# How a nanobody meets the strands and Phe67 loop of a META domain-containing protein

What does the binder cover? The target is the META domain-containing protein from *Bdellovibrio bacteriovorus*, and the sequence shown may be one domain of it. The nanobody lies over neighbouring strands and nearby loops. The strands offer positive charge, polar groups and some hydrophobic patches, while one loop presents a phenylalanine beside glycines and an aspartate.

Target sequence: MKFAKSLLVLTVLAGAVTAQAQIESALEVPVSADKMEMTTSKLNGGSFLRFNTGGGQSFSLKCHQGFGDTKLMVFLKGSMMSTQLSSPVENMETCVQHLSGIQEQVNAGAGKVRIEIRHDHTLGVAAIR

Starting binder sequence: QVQLQESGGGLVQAGGSLRLSCAASGTFSSVTEMGWYRQAPGKERELVAGIDSGGSTVYADSVKGRFTISRDNAKNTVYLQMNSLKPEDTAVYYCAVYAFLREDPERIEKYWGQGTQVTVSS

In silico complex, binder last:
Amino acid sequence: MKFAKSLLVLTVLAGAVTAQAQIESALEVPVSADKMEMTTSKLNGGSFLRFNTGGGQSFSLKCHQGFGDTKLMVFLKGSMMSTQLSSPVENMETCVQHLSGIQEQVNAGAGKVRIEIRHDHTLGVAAIR
Amino acid sequence: QVQLQESGGGLVQAGGSLRLSCAASGTFSSVTEMGWYRQAPGKERELVAGIDSGGSTVYADSVKGRFTISRDNAKNTVYLQMNSLKPEDTAVYYCAVYAFLREDPERIEKYWGQGTQVTVSS
């Protein structure tokens, strides 16, 4: 529930990035439908969307129910290091719907997932192209 | 695997203070969230306080202003400073953590300590 207001604030301030949506950095990860795996049946582990990106590298999005809050987690496994990012989300249902939306866009031909890292440490995650 | 070592429980008079500690060790890539639960006799286990790796905290309403959770990320240790203790705080206090496995970094598992008794006498 907390972050539904951040999205509405972004909409109200058309033509400018809001203070809550200022972008510190962004990553774009190549993805494809034939490398995509989705699991939605875990009760306490949440749901995840995984892409095998080749060369022993992988990219995953996971909905996690933590202590008192729900988080969207991003995992990037590289050959030398792994990166983990997280962002609060309203609840598990909203988070899983977000992953399902990304899955739908990749199945429809999106070739990248864009991860925006904002100054308030929240993430924007979307399929593009 | 992850092992949790709790310490700091005991008997204290009402109005007193205790500090609980819990250190996580084992084979994990990172410990993401650490927290404390408690269970009084005949009651359900309840979240007391939680803290994530960035320092964001949550507290049960019944302990706000009296208890403070903190963590040392370098030691993978969580602390619960309990001040102004009341007889109704009497319970077994359990450390809990979520940790990502080293072999599969998107696999997160929850681990529990064995519990430490806190008894607050009136």

Residues are numbered sequentially along each chain, so the nanobody numbers follow no antibody scheme. On the target, Arg50, Lys62, Lys71 and Lys77 supply positive charge, Met73 and Phe75 are hydrophobic, and Phe67 sits in the loop near Asp69. The structures are computer models, and the binding outcomes are likewise estimates computed from predicted interfaces; nothing here has been measured.

Each mutant below is compared with the working design, the best binder so far. The starting binder is the first working design.

## 1. Met34 to Gln and Tyr98 to Trp

Will Met34 to Gln with Tyr98 to Trp let the binder engage the target more strongly? In the working design, CDR1 Met34 only grazes target Phe67, while CDR3 Tyr98 lies against target His64, Gly66 and Phe67.

Result: No, the mutant is predicted to bind less strongly, and the working design stays. The model gives no reliable placement, so new contacts cannot be described. Tryptophan may be too large for the space tyrosine fills, but the glutamine could also be at fault.

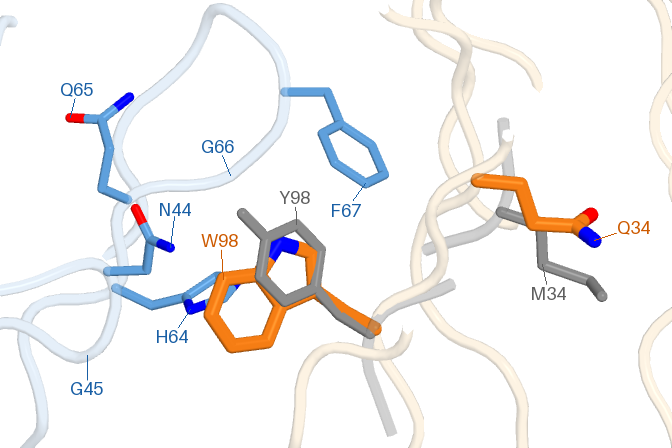
Close-up of Tyr98 to Trp and Met34 to Gln near target His64, Gly66 and Phe67, with the old side chains gray, the new ones orange and the target's residues blue. Only one of the repeated predictions is pictured each time, with dashes for its possible hydrogen bonds; the text follows the consensus of the predictions, so the two can differ.

## 2. Glu33 to Met and Glu106 to Ile

If the binder carried Glu33 to Met and Glu106 to Ile, would its binding to the target get stronger? CDR1 Glu33 hydrogen-bonds to target His64, forms a salt bridge with Lys71 and touches Phe67, though it also sits near like-charged Asp69. CDR3 Glu106 pairs with target Arg50, hydrogen-bonds to Ser60 and touches Phe75.

Result: No, binding is predicted to weaken greatly instead, and the working design is unchanged. The predicted interface is too uncertain to read. Both substitutions remove a negative charge that faces a positive target residue, which probably explains at least part of the loss.

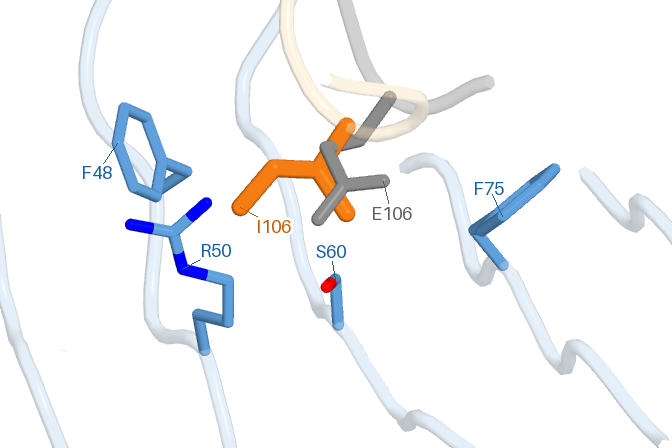
Close-up of Glu106 to Ile near target Phe48, Arg50, Ser60 and Phe75.

## 3. Thr32 to Tyr and Val58 to Asn

Is it correct to say that the mutant with Thr32 to Tyr and Val58 to Asn outperforms the working design in binding the target? CDR1 Thr32 makes only slight contact with target Met73, and CDR2 Val58 rests on target Phe67.

Result: Correct; it is predicted to outperform it, and it becomes the working design. Tyr32 now covers target Lys71 and Met73. The Asn58 side chain hydrogen-bonds to the backbone of Phe67 and touches Gly68. The larger aromatic ring and the new polar group plausibly both help, but they were not tested apart.

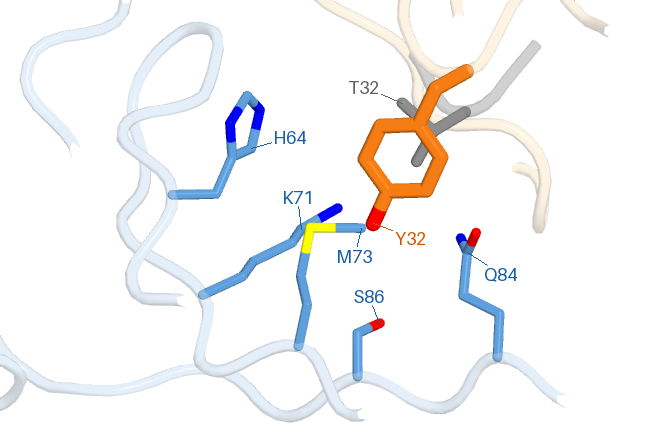
Close-up of Thr32 to Tyr near target Lys71, Met73 and Gln84.

## 4. Asn58 to Asp and Phe100 to Val

Does Asn58 to Asp with Phe100 to Val render the binder less effective at binding the target? Asn58 holds the backbone of target Phe67 and touches Gly68. CDR3 Phe100 lies across target Met73, Phe75 and Gln84.

Result: Yes, much less effective by prediction, so both original residues are kept. No dependable arrangement emerges for the mutant. Asp58 would bring negative charge towards a loop that contains Asp69, and Val100 is smaller than phenylalanine; either could contribute.

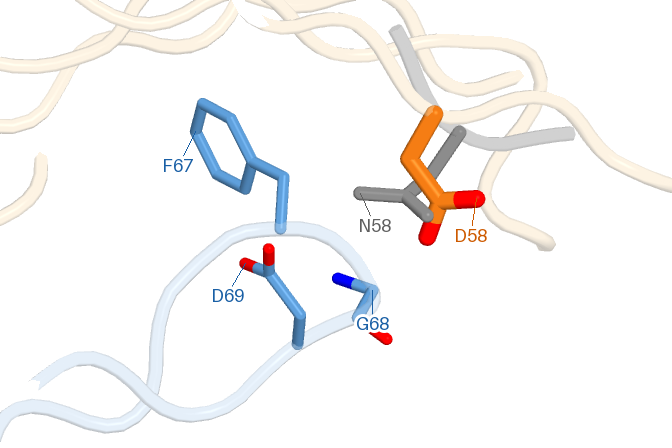
Close-up of Asn58 to Asp near target Phe67, Gly68 and Asp69.

## 5. Val97 to Asn and Tyr98 to Leu

Do Val97 to Asn and Tyr98 to Leu weaken the interaction between the binder and the target? CDR3 Val97 brushes target Phe67. Tyr98 covers His64, Gly66 and Phe67, and its side chain hydrogen-bonds to the backbone of Gln65.

Result: Yes, the interaction is predicted to weaken, and the working design stands. Leu98 keeps only Phe67, and Asn97 has no steady target contact. Elsewhere, Tyr32 loses Met73 and Phe100 loses Gln84. Leucine's side chain cannot make tyrosine's hydrogen bond, a likely part of the cost.

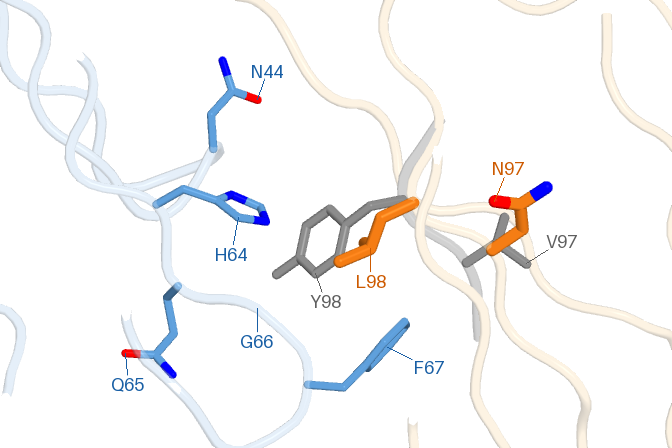
Close-up of Tyr98 to Leu and Val97 to Asn near target His64, Gln65, Gly66 and Phe67.

## 6. Tyr32 to Glu and Asp52 to Glu

Will Tyr32 to Glu and Asp52 to Glu let the binder engage the target more strongly? Tyr32 lies against target Lys71 and Met73, while CDR2 Asp52 forms a salt bridge with Lys71.

Result: No, less strongly according to the prediction, and the working design carries on. Glu32 gains a salt bridge with Lys71 and still touches Met73. Glu52 touches Lys71 without the salt bridge and sits near like-charged Asp69, while Asn58 loses its hydrogen bond to Phe67. Crowding negative charge near Asp69 may offset the attraction to Lys71.

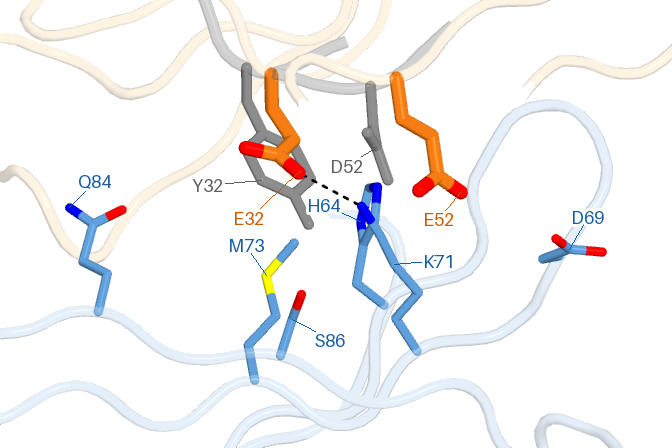
Close-up of Tyr32 to Glu and Asp52 to Glu near target Asp69, Lys71 and Met73.

## 7. Tyr32 to Trp, Asp52 to Asn and Tyr98 to Asp

If the binder carried Tyr32 to Trp, Asp52 to Asn and Tyr98 to Asp, would its binding to the target get stronger? These residues respectively cover Lys71 and Met73, pair with Lys71, and engage His64, Gln65, Gly66 and Phe67 on the target.

Result: No, binding is expected to stay about the same, so the working design is not replaced. Trp32 meets Met73 and Gln84, Asn52 has no steady contact, and Asp98 hydrogen-bonds to His64 while still touching Phe67. Asp104 gains a salt bridge with Arg50, but Glu33 loses its hydrogen bond to His64. New polar contacts may compensate for those lost.

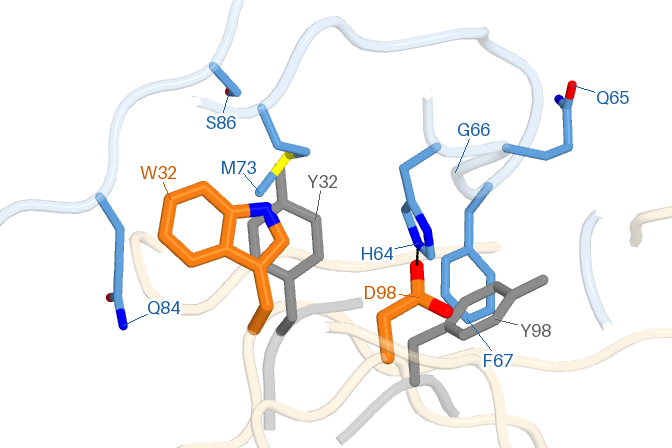
Close-up of Tyr98 to Asp and Tyr32 to Trp near target His64, Phe67, Met73 and Gln84.

## 8. Gly35 to Ser, Arg107 to Asn and Ile108 to Leu

Is it correct to say that the mutant with Gly35 to Ser, Arg107 to Asn and Ile108 to Leu outperforms the working design? CDR1 Gly35 just reaches target Phe67, and CDR3 Arg107 has no steady contact. CDR3 Ile108 touches His64, and its backbone hydrogen-bonds to Asn44.

Result: Correct; it is predicted to do better, and all three substitutions enter the working design. Ser35 settles against Phe67, and Leu108 reaches both His64 and Met73. The backbone of Pro105 gains a hydrogen bond to Lys62, although Glu106 loses the one to Ser60. The added hydrophobic contact at 108 may help, but the contributions cannot be separated.

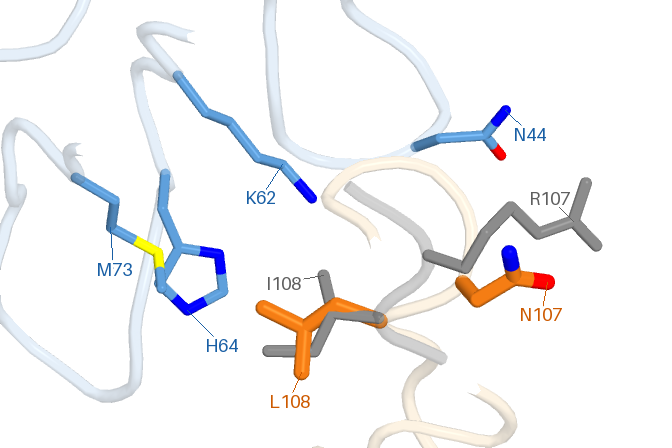
Close-up of Ile108 to Leu and Arg107 to Asn near target Asn44, Lys62, His64 and Met73.

## 9. Ser35 to Ile and Phe100 to Gln

Do Ser35 to Ile and Phe100 to Gln render the binder less effective at binding the target? Ser35 touches target Phe67, and Phe100 lies on Phe75 and Gln84.

Result: Yes, far less effective in the prediction, and the working design remains. Ile35 still meets Phe67, but Gln100 has only faint contact with Phe75 and Gln84. Tyr37 and Ala96 also lose Phe67, outweighing a new hydrogen bond from Tyr32 to Ser86. Polar glutamine is probably a poor partner for hydrophobic Phe75, though Ile35 may share the blame.

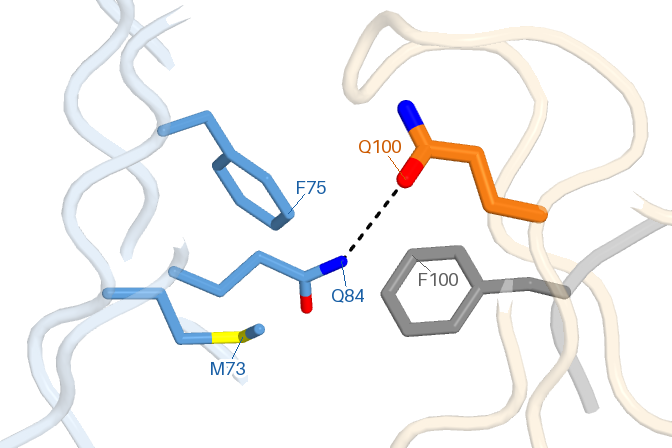
Close-up of Phe100 to Gln near target Met73, Phe75 and Gln84.

## 10. Glu33 to Asp and Ser35 to Arg

Does combining Glu33 to Asp with Ser35 to Arg weaken the interaction between the binder and the target? Glu33 engages target His64, Lys71 and Phe67, close to Asp69; Ser35 touches Phe67.

Result: Yes, it is predicted to weaken the interaction severely, and neither substitution is kept. The modelled contacts are not trustworthy enough to list. Aspartate keeps the charge but is shorter, and arginine is far bulkier than serine; either change in size could be harmful.

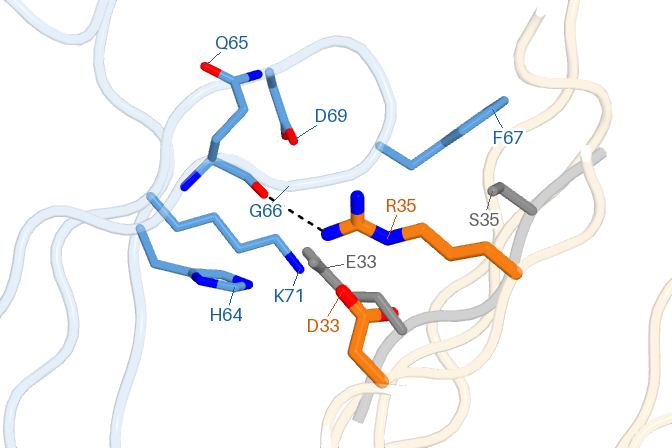
Close-up of Glu33 to Asp and Ser35 to Arg near target His64, Phe67, Asp69 and Lys71.

## 11. Tyr32 to Leu and Phe100 to Leu

Will Tyr32 to Leu and Phe100 to Leu let the binder engage the target more strongly? Tyr32 now touches target Met73, and Phe100 covers Phe75 and Gln84.

Result: No, about as strongly by prediction, and the working design keeps both aromatic residues. Leu32 has only a light touch on Met73, but Leu100 retains Phe75 and Gln84. Asp104 gains a salt bridge with Arg50, while Leu108 loses Met73. Leucine's hydrophobic character probably lets it stand in at position 100.

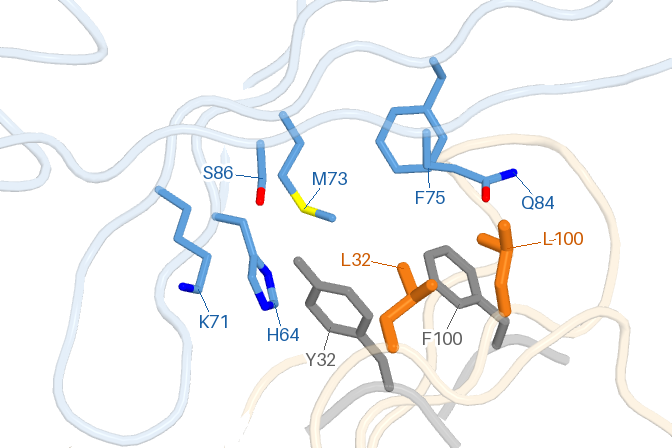
Close-up of Phe100 to Leu and Tyr32 to Leu near target Met73, Phe75 and Gln84.

## 12. Tyr32 to Trp and Ser35 to Arg

If the binder carried Tyr32 to Trp and Ser35 to Arg, would its binding to the target get stronger? Tyr32 rests on target Met73, and Ser35 on Phe67.

Result: No, it is predicted to weaken markedly instead, leaving the working design in place. The model offers no firm contacts. Trp32 appeared earlier in a mutant that held its own, so bulky, charged Arg35 is the likelier problem, though the two are not isolated here.

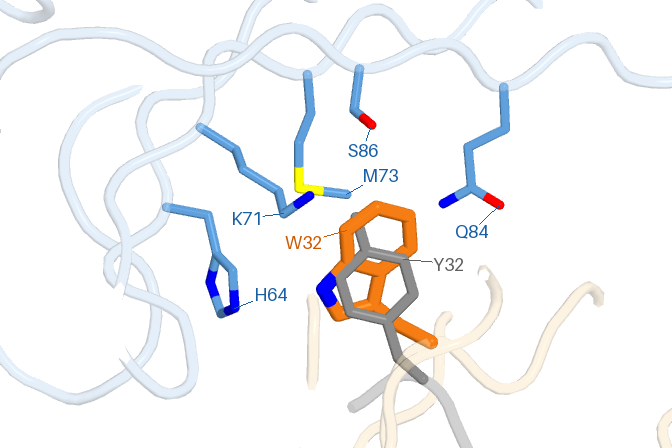
Close-up of Tyr32 to Trp near target Lys71, Met73 and Gln84.

## 13. Tyr32 to Arg and Ser35 to Leu

Is it correct to say that the mutant with Tyr32 to Arg and Ser35 to Leu outperforms the working design? The residues replaced are again the ones touching target Met73 and Phe67.

Result: Incorrect; it is predicted to underperform by a wide margin, and the working design is retained. Its contacts cannot be read with confidence. Arg32 would place positive charge in the neighbourhood of Lys71, and Leu35 is larger than serine; both are plausible causes.

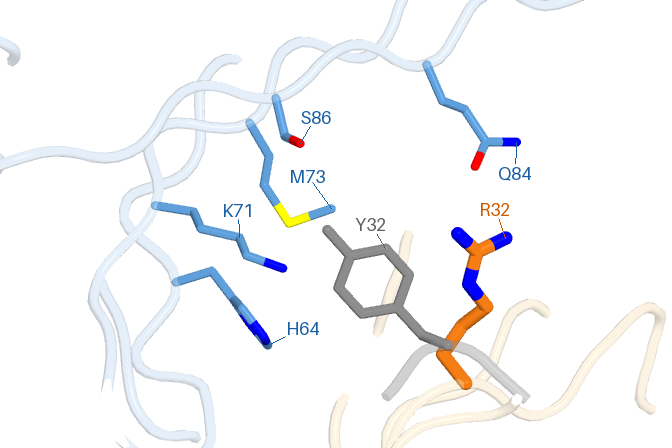
Close-up of Tyr32 to Arg near target Lys71, Met73 and Gln84.

## 14. Glu33 to Asp and Asn58 to Gln

Do Glu33 to Asp and Asn58 to Gln render the binder less effective at binding the target? Glu33 binds target His64 and Lys71 and touches Phe67. The Asn58 side chain hydrogen-bonds to the backbone of Phe67.

Result: Yes, much less effective, the model predicts, so Glu33 and Asn58 stay. No clear interface can be described. Each substitution preserves the general chemistry but alters side-chain length, which suggests that length matters at one or both positions.

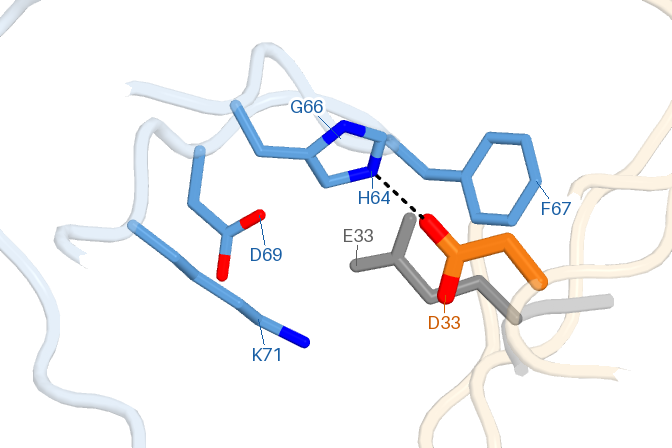
Close-up of Glu33 to Asp near target His64, Phe67, Asp69 and Lys71.

## 15. Ser35 to Asn, Tyr98 to Trp and Leu108 to Ser

Do Ser35 to Asn, Tyr98 to Trp and Leu108 to Ser weaken the interaction between the binder and the target? Ser35 meets target Phe67; Tyr98 engages His64, Gln65, Gly66 and Phe67; Leu108 touches His64 and Met73.

Result: Yes, a large weakening is predicted, and the working design does not change. The mutant's placement is too doubtful for its contacts to be read. Small, polar Ser108 would give up hydrophobic contact, one possible cause among the three substitutions.

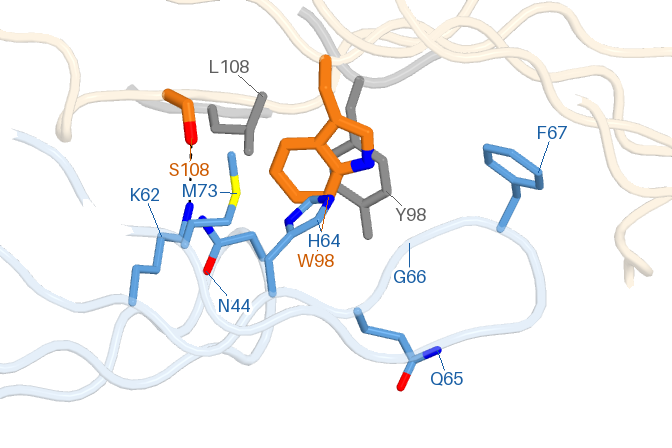
Close-up of Tyr98 to Trp and Leu108 to Ser near target His64, Gly66, Phe67 and Met73.

## 16. Ser30 to Arg and Thr57 to Ala

Will Ser30 to Arg and Thr57 to Ala let the binder engage the target more strongly? Neither CDR1 Ser30 nor CDR2 Thr57 has a steady target contact in the working design.

Result: Yes, more strongly according to the prediction, and this mutant becomes the working design. Arg30 hydrogen-bonds to target Gln84, while Ala57 still touches nothing steadily. The backbone of Glu106 also gains a hydrogen bond to Asn44. Arginine's longer polar side chain probably helps it reach Gln84, but Ala57 cannot be ruled out as a contributor.

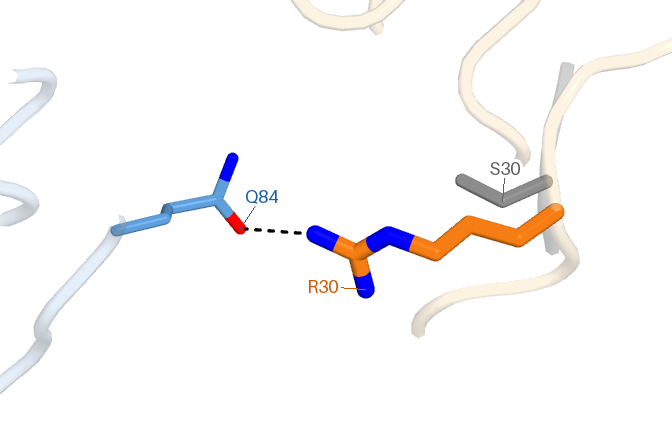
Close-up of Ser30 to Arg near target Gln84.

## 17. Gly50 to Ser and Asp52 to Gly

If the binder carried Gly50 to Ser and Asp52 to Gly, would its binding to the target get stronger? CDR2 Gly50 skims target Phe67, and Asp52 forms a salt bridge with Lys71.

Result: No, binding is predicted to stay about the same, and the working design is not updated. Ser50 changes little, Gly52 has no steady contact, and Asn58 loses its hydrogen bond to Phe67. Glu103 gains one to Gln84. Glu33 can still pair with Lys71, which may soften the loss of Asp52.

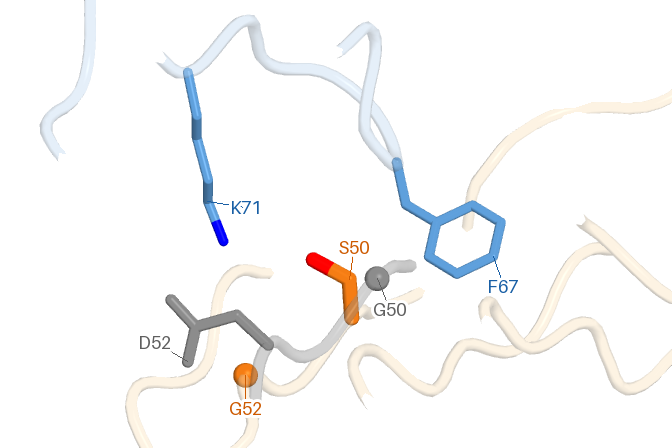
Close-up of Gly50 to Ser and Asp52 to Gly near target Phe67 and Lys71.

## 18. Asp52 to Thr, Phe100 to Tyr and Asp104 to Phe

Is it correct to say that the mutant with Asp52 to Thr, Phe100 to Tyr and Asp104 to Phe outperforms the working design? Asp52 pairs with target Lys71, Phe100 rests on Phe75, and CDR3 Asp104 forms a salt bridge with Lys77.

Result: Incorrect; it is predicted to underperform, and the working design holds. Tyr100 keeps Phe75 and adds a hydrogen bond to Gln84, but Thr52 and Phe104 have only marginal contact with their lysines. Losing negative charge opposite the lysines is a likely cost, perhaps mainly at 104, since other mutants lacking Asp52 held level.

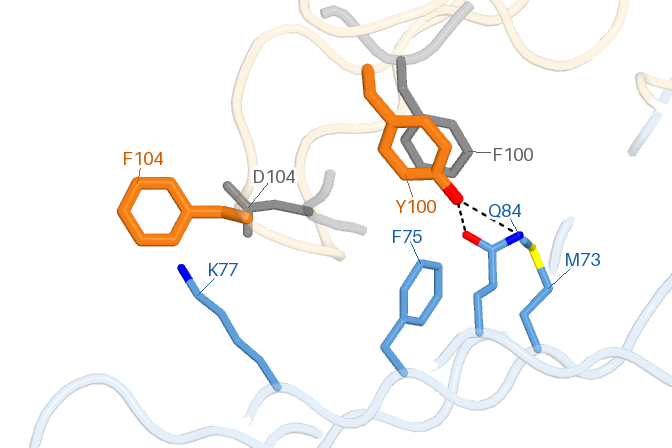
Close-up of Phe100 to Tyr and Asp104 to Phe near target Phe75, Lys77 and Gln84.

## What does this target want from a binder?

The best design overall is the mutant with Ser30 to Arg and Thr57 to Ala, built on the earlier gains. It is predicted to bind far better than the starting binder.

Final binder sequence: QVQLQESGGGLVQAGGSLRLSCAASGTFSRVYEMSWYRQAPGKERELVAGIDSGGSANYADSVKGRFTISRDNAKNTVYLQMNSLKPEDTAVYYCAVYAFLREDPENLEKYWGQGTQVTVSS

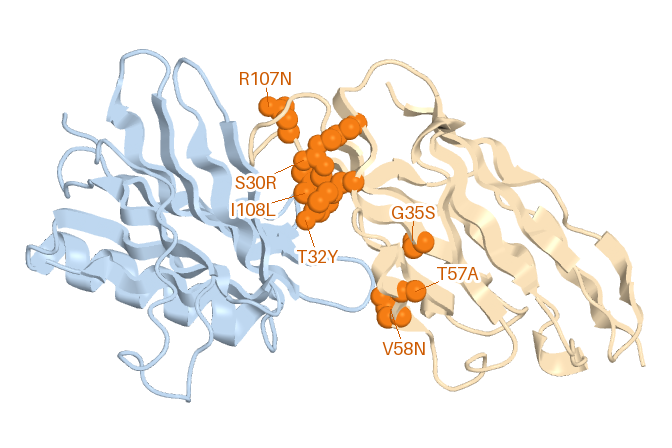
The whole final complex, with the target pale blue, the binder pale orange and the side chains that differ from the start shown as orange spheres.

Which positions carry the interface? The predictions favor a negative residue of glutamate's length at 33, facing target His64 and Lys71: every mutant with Met or Asp there falls far behind, though always with a partner substitution. Glu106, opposite Arg50, also looks worth keeping, and Asp104 can pair with Arg50 or Lys77; the evidence at both is confounded. Asp52 seems more dispensable, since Asn and Gly appear in mutants that hold level.

What suits the Phe67 loop? Asparagine at 58 is favored, with Asp and Gln both appearing in much weaker mutants. Small serine at 35 is the safest choice, as Ile, Arg, Leu and Asn all accompany large losses. Tyrosine serves well at 98; Trp and Leu accompany losses, although Asp is tolerated in one combination.

What suits the strands? A hydrophobic residue at 100, Phe or Leu, fits beside Phe75, whereas Val and Gln appear in far weaker mutants. Leucine at 108 is favored for His64 and Met73. Position 32 accepts Tyr and, in some combinations, Trp or Leu, but Glu and Arg occur only in weaker mutants. Arginine at 30 offers a polar reach to Gln84.

What should be avoided? The predictions advise against extra negative charge near Asp69, bulk at 35, and loss of the acidic residue at 33. Because substitutions were always made together, these remain inferences to test one at a time.